# Reading a minibinder interface on the protease Prp

The target was the ribosomal processing cysteine protease Prp from Eubacteriales: MTHITFFKNSEKEITGFYSAGHAGYAESGSDIICSAISVLTINTINSIEAFTDDKFDVSVNEDEGIVIFKMAMPVSPETSILLKSYELGVSSVAEDNPKYLSISVKEV

The starting design was a minibinder of 93 residues: GKVDSMLFDLAALNEKYESGDLDEEDIYMVAALASIAAAIFDESFFDELIARMRENGLSDDFINAVEKAKKVQGNDEEIAKMHREVVEFFKSR

Folding the sequences together gives this model.
């Protein structure tokens, strides 16, 4: 199962996320779900980098399946939309695939 | 508050642990909560969280996992290593 936790400030703005998955527990269909999550995650990070001047820190540990993403500065409106789009996408996947993806929020 | 939310989640997992019902997904959740705390909170958060874990009688094994997270706070590479250590510890139990 993959777990994604969004970091939100007191104004409910997304300031980062934590993703962890243990892909060695594959059931029928899990490869498709892991691929969808990976594409959404990579596209979001790449879009923030390509389309905004916002600074962020990203750490990827492939062996543990961990992604830690944190905005370093105030989030621009463009980045806010990209992160909300990401949240919408993975939340839709989690609704349809509760065995493979869970979504949570922690206030920062 | 922020500490209350983390304590609630850890306490639920600790209860399963003491009942012998902590399964593999639960173990990964313990490691995830420790990693999240290390990624986003500071030393004062950890001091309050650990104090409340002791007050609420959480096991030493859970308190030690959170103390490992405190030691690597703010260091994302070390957080990943700590995550693996926590998973391995609870799998060995």
């Amino acid at each position: 199962m993959t777990h994604i936790t969004f970091f939100k400030n007191s104004e409910k703005e997304i300031t980062g996320f934590y993703s962890a998955g243990h892909a060695g527990y594959a059931e029928s269909g899990s490869d498709i779900i892991c691929s969808a999550i990976s594409v959404l995650t990579i596209n979001t990070i790449n879009s923030i980098e390509a389309f905004t001047d916002d600074k962020f820190d990203v750490s990827v540990n492939e062996d543990e399946g961990i992604v830690i993403f944190k905005m370093a500065m105030p989030v621009s409106p463009e980045t806010s939309i990209l992160l909300k789009s990401y949240e919408l996408g993975v939340s839709s996947v989690a609704e349809d695939n509760p065995k493979y993806l869970s979504i949570s929020v922690k206030e920062v | 508050g922020k500490v209350d939310s983390m304590l609630f989640d850890l306490a639920a997992l600790n209860e399963k642990y003491e009942s012998g019902d902590l399964d593999e997904e639960d173990i990964y959740m313990v490691a995830a909560l420790a990693s999240i705390a290390a990624a986003i909170f500071d030393e004062s958060f950890f001091d309050e969280l650990i104090a409340r874990m002791r007050e609420n009688g959480l096991s030493d094994d859970f308190i030690n996992a959170v103390e490992k997270a405190k030691k690597v706070q703010g260091n994302d590479e070390e957080i990943a290593k700590m995550h693996r250590e926590v998973v391995e510890f609870f799998k060995s139990r």

The site lay mostly on the target's strands. Binder helix 2 ran across target H3, T5, F7, Y18 and I68 and reached H22 in a loop. Helix 5 met target S59, N61, E64, I66, I68 and K70, while helix 1 lay against the end of the target chain, at K106, E107 and V108.

All structures here were modeled, so every effect on binding is a prediction rather than a measurement. Each variant was made from, and compared with, the best design up to that point, called the template.

## 1. I36Y

With I36Y, the design was predicted to bind far worse. In the template, this helix 2 isoleucine rested against target T5 and Y18, and with tyrosine there the binder could not be placed reliably. A strand surface offers little room to a residue pointing directly at it, so the long, rigid ring probably did not fit.

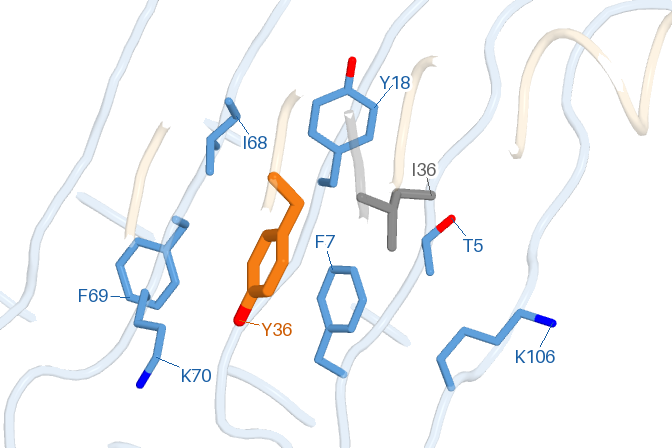
I36Y, with the old side chain in gray, the new one in orange and target residues, including T5, F7 and Y18, in blue. These views use one predicted model apiece and draw its polar contacts as dashes; the text follows the consensus of the predictions, so the two can differ.

## 2. H83R

The H83R variant was predicted to bind far worse than the template. The histidine, on helix 5, had lain against target I66, whereas the arginine variant had no dependable position on the target. Histidine offers a compact, flat ring to a hydrophobic neighbor, and a long, flexible, charged side chain may have been a poor replacement.

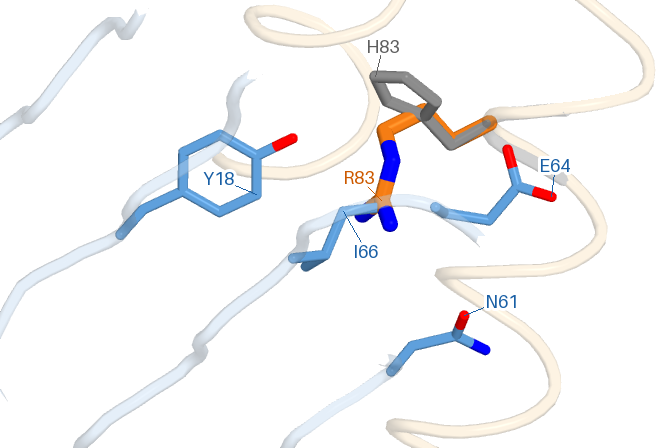
H83R laid onto the template's pose, with target Y18, N61, E64 and I66.

## 3. E25A

E25A gave a design predicted to bind much worse. The helix 2 glutamate had formed a hydrogen bond with target H22, which the methyl group of alanine cannot do. The modeled complex became uncertain, suggesting that this polar link helped to hold the early part of the helix against the target's loop.

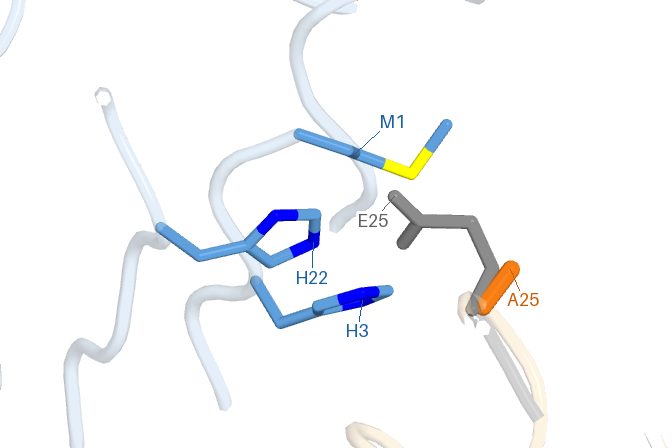
E25A superimposed on the template's pose, near target M1, H3 and H22.

## 4. D76V

After D76V, the design was predicted to bind worse. The aspartate on helix 5 had touched target S59 and I68 and formed a salt bridge with target K70. Valine might suit I68, but it cannot pair with a lysine, and no clear binding arrangement emerged. The lost charge is a likely explanation.

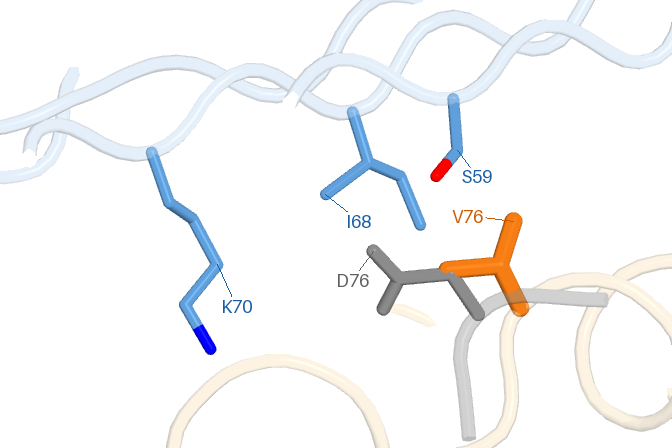
D76V beside target S59, I68 and K70.

## 5. I40S

The I40S substitution left the design predicted to bind far worse. Binder I40, on helix 2, had nestled against target F7 and V108, both hydrophobic. Serine is small and polar, so it would cover little of that patch. This may be why the variant found no well-defined place on the target.

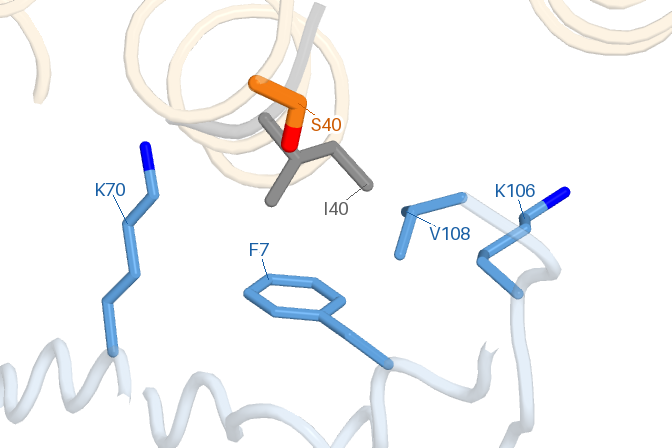
I40S among target F7, K70, K106 and V108.

## 6. S35V

S35V produced a variant predicted to bind much worse. The serine, on helix 2, had sat against target Y18, and with valine the docking became unreliable. Although a hydrophobic group can suit an aromatic neighbor, valine branches right beside the backbone and may have crowded a spot where the helix passed close to the ring.

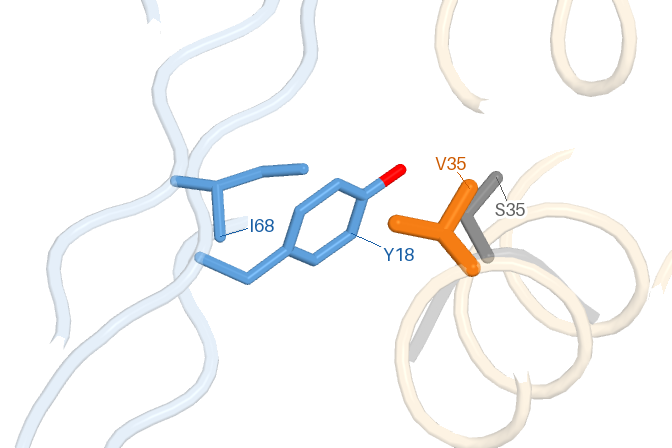
S35V next to target Y18 and I68.

## 7. H83S

Carrying H83S, the binder was predicted to bind far worse. Serine was probably too short to replace the histidine's contact with target I66, though the complex was too uncertain to show this. Since both a longer and a shorter polar residue had fared badly, the shape or hydrogen bonding of the ring itself seemed to matter.

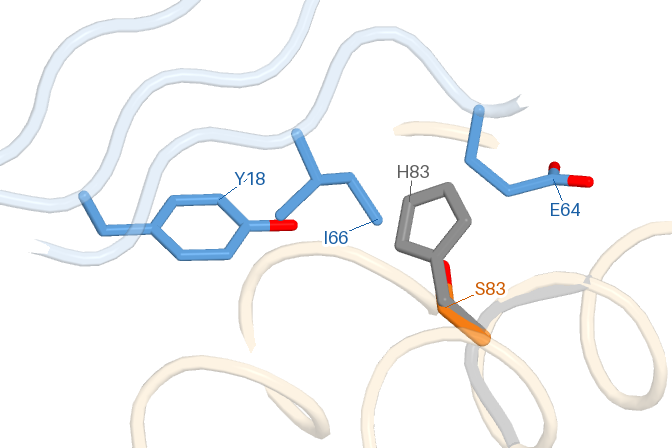
H83S laid onto the template's pose, with target Y18, E64 and I66.

## 8. I40L

The I40L variant was predicted to bind far worse. Isoleucine had fitted against target F7 and V108, but leucine yielded no trustworthy complex. The two residues share size and hydrophobicity and differ in where they branch. Read alongside I40S, the result suggests that this patch called for a particular shape as well as a nonpolar surface.

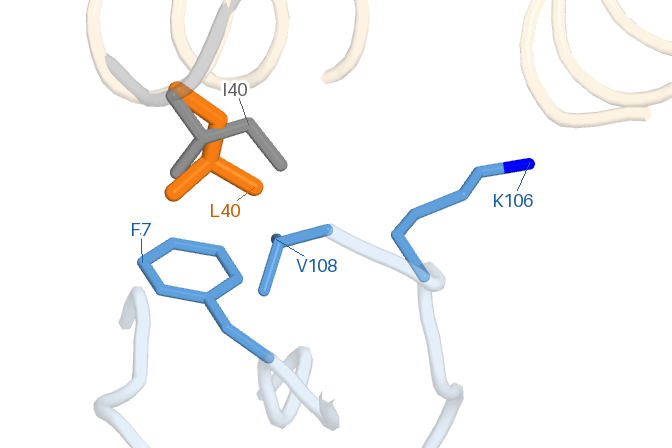
I40L overlaid on the template's pose, beside target F7, K106 and V108.

## 9. I36R

With I36R, the binder was predicted to bind much worse. The isoleucine's contacts with target T5 and Y18 gave way to an unresolved interface. Arginine would bring bulk and a positive charge into a largely nonpolar spot near target K106. Excess length, which it shares with tyrosine, is the simplest reading of both results.

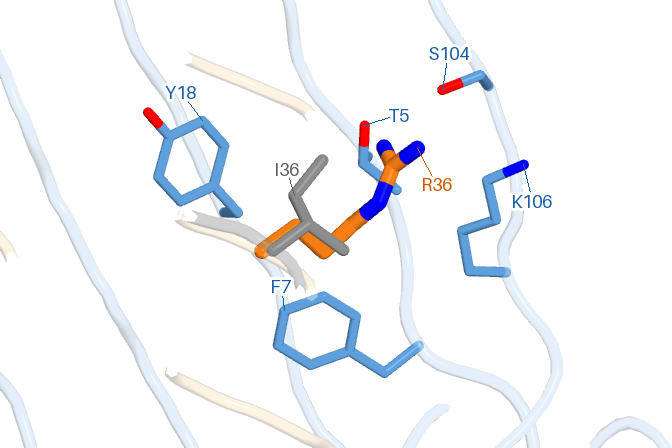
I36R set onto the template's pose, among target T5, F7, Y18, S104 and K106.

## 10. A80R

A80R led to a design predicted to bind far worse. The alanine on helix 5 had touched target N61, and the arginine variant could not be positioned with confidence. Arginine can hydrogen bond to asparagine, but its charge is costly to bury, and that cost may have dominated so near the hydrophobic target residue I66.

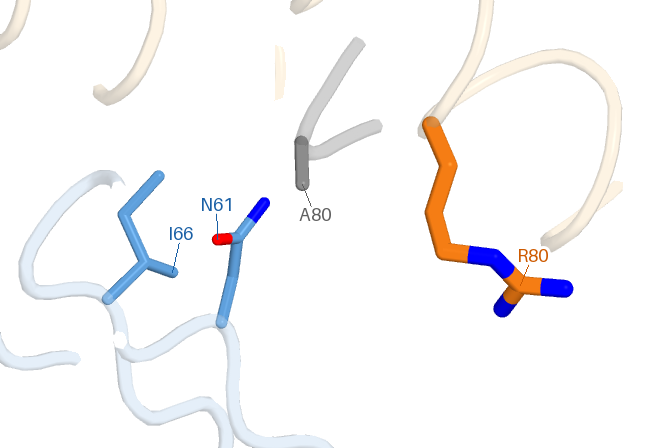
A80R facing target N61 and I66.

## 11. Y28T

The Y28T variant was predicted to bind about as well as the template, which stayed unchanged. The helix 2 tyrosine had leaned on target H22, while threonine touched target H3 instead. Elsewhere, binder S35 gained a hydrogen bond to target Y18, and binder K2 lost its contact with target E107. These exchanges may have roughly canceled, and the aromatic ring appeared dispensable.

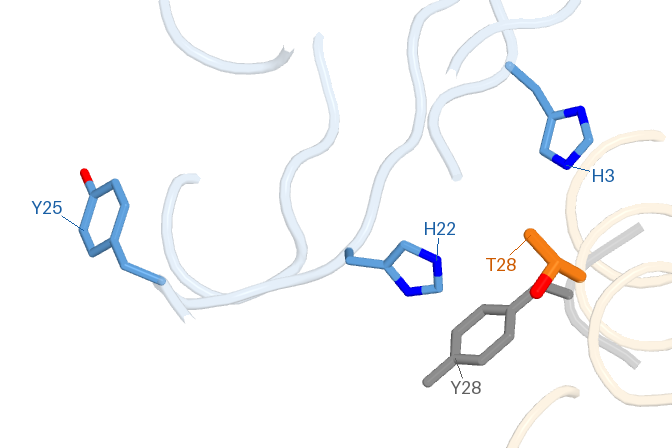
Y28T with target H3, H22 and Y25.

## 12. S5T

S5T yielded a design predicted to bind far worse. The serine on helix 1 had formed a hydrogen bond with target K106, which also paired with binder D9. Threonine keeps the hydroxyl, yet the binder's placement became doubtful. Its extra methyl group may have crowded the contact or turned the hydroxyl away from its partner.

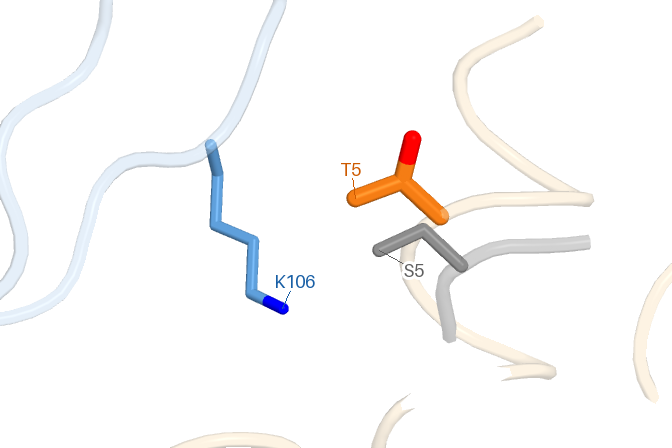
S5T beside target K106.

## 13. E24T

With E24T, the design was predicted to bind better, and it became the template. Neither glutamate nor threonine at this helix 2 position touched the target consistently, although binder I36 gained a contact with target F7. A small adjustment of the helix or the removal of a negative charge could have contributed, but the contacts do not establish the cause.

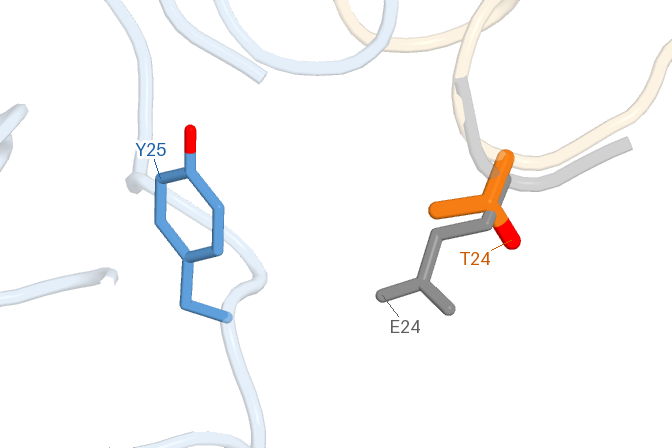
E24T with target Y25.

## 14. A80F

Adding A80F gave a variant predicted to bind far better, and it was carried forward along with E24T. Alanine had reached only target N61, whereas phenylalanine spread across target S59, V60, N61, I66 and I68. Binder D76 also gained a hydrogen bond to target S59, while binder H83 lost one to target Y18.

The ring probably filled space that alanine had left open over the strands, burying the target's isoleucines under a broad nonpolar face. The contrast with A80R suggests that size alone was not enough, and that the added bulk needed to be hydrophobic and suitably shaped.

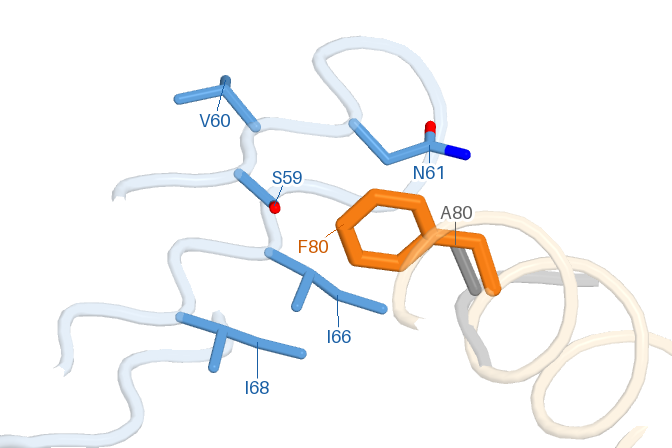
A80F with target S59, V60, N61, I66 and I68.

## 15. F41Y

The F41Y variant was predicted to bind better and became the template, retaining E24T and A80F. In the loop after helix 2, phenylalanine had only grazed target E107 and V108. Tyrosine formed a hydrogen bond to the backbone of E107, although binder E25 lost some packing against target H22.

Tyrosine differs from phenylalanine only by a hydroxyl, so the new bond is a likely source of the gain. Exposed backbone can be a useful polar partner regardless of the side chain it carries.

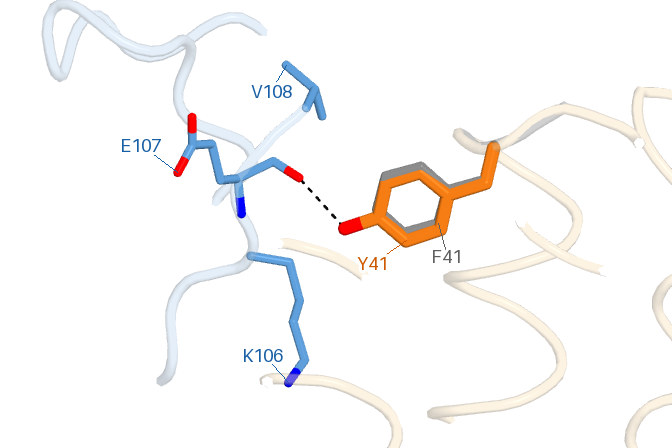
F41Y near target K106, E107 and V108.

## 16. V30L

After V30L, the design was predicted to bind about the same, and the substitution was not kept. Neither residue at this helix 2 position made a lasting contact with the target. The binder apparently accommodated a slightly larger hydrophobic side chain here with little consequence for the interface.

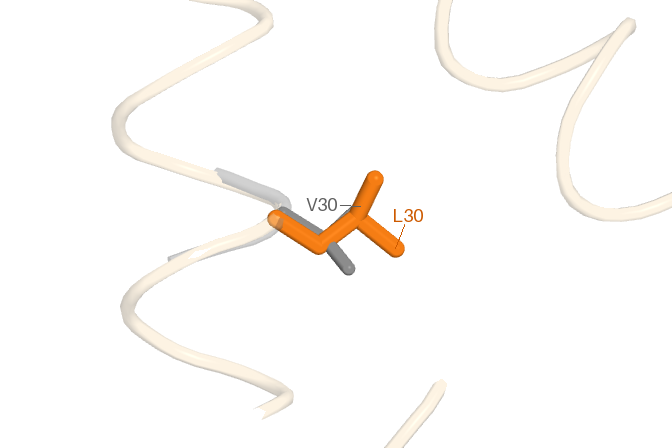
V30L, with no target residue close enough to be drawn.

## 17. I36V

The I36V variant was predicted to bind much as the template did, so isoleucine stayed. Valine preserved the contacts with target T5 and Y18 and also touched target F7 and K106. Like isoleucine, it is compact, nonpolar and branched near the backbone. Its tolerance here supports the idea that tyrosine and arginine had been too large for the space.

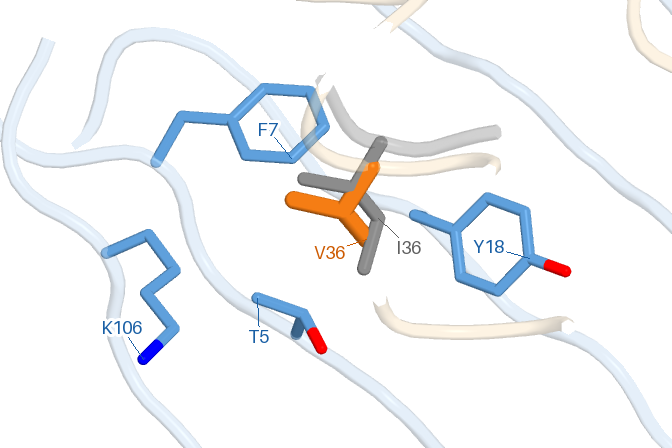
I36V among target T5, F7, Y18 and K106.

## 18. Y28R

With Y28R, the design was predicted to bind neither appreciably better nor worse, and the template was retained. Tyrosine had rested on target H22, while arginine found no consistent partner. Together with Y28T, this suggests that the tyrosine's contact contributed little: a residue can touch the target without being important to the interface.

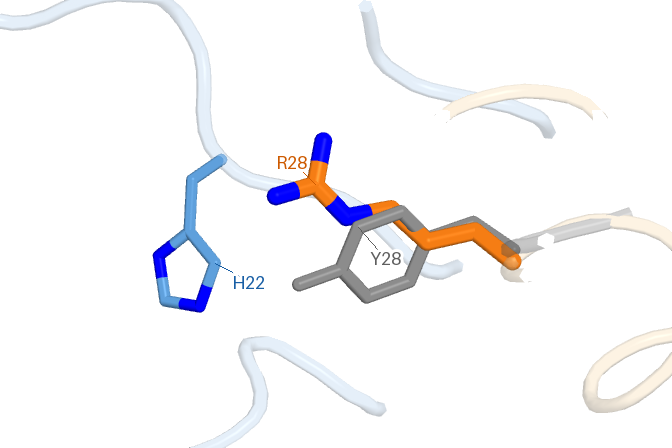
Y28R near target H22.

## The final design and what the target favors

The best design overall combined E24T, A80F and F41Y. It was predicted to bind far better than the start, and its interface was modeled with confidence.

Its sequence was: GKVDSMLFDLAALNEKYESGDLDTEDIYMVAALASIAAAIYDESFFDELIARMRENGLSDDFINAVEKAKKVQGNDEEIFKMHREVVEFFKSR

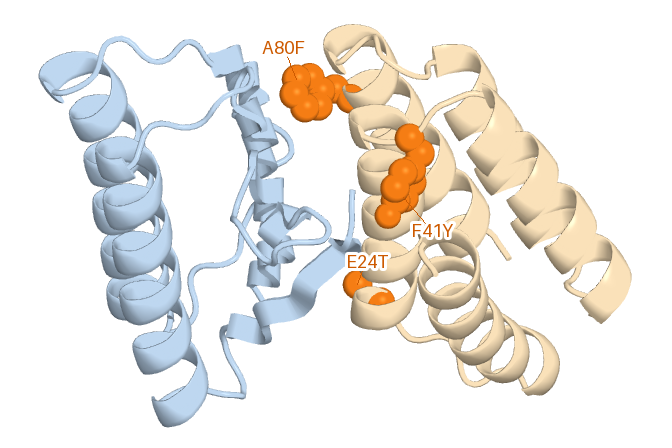
The whole final complex, with the target in pale blue, the binder in pale orange and the side chains from E24T, F41Y and A80F as orange spheres.

On binder helix 2, the predictions favored a close fit to the target's strands. That meant small serine at 35 against target Y18, isoleucine or valine at 36 over target T5 and Y18, and isoleucine at 40 against target F7 and V108. On helix 5, they favored a broad nonpolar ring at 80, covering the target surface around N61, I66 and I68, with histidine nearby at 83.

Around this center, the predictions favored well-placed polar groups: binder S5 with target K106, binder E25 with target H22, binder D76 with target K70, and binder Y41 with the backbone of target E107. Threonine was preferred to glutamate at binder position 24 for reasons that remained unclear, while positions 28 and 30 tolerated the substitutions tried.

The predictions argued against long or bulky residues at binder position 36, arginine at 80, replacing the ring at 83 with arginine or serine, and removing the acidic groups at 25 and 76. They also disfavored shrinking I40 to serine and the seemingly mild S5T, S35V and I40L, suggesting that on this surface the position of a single methyl group can matter greatly.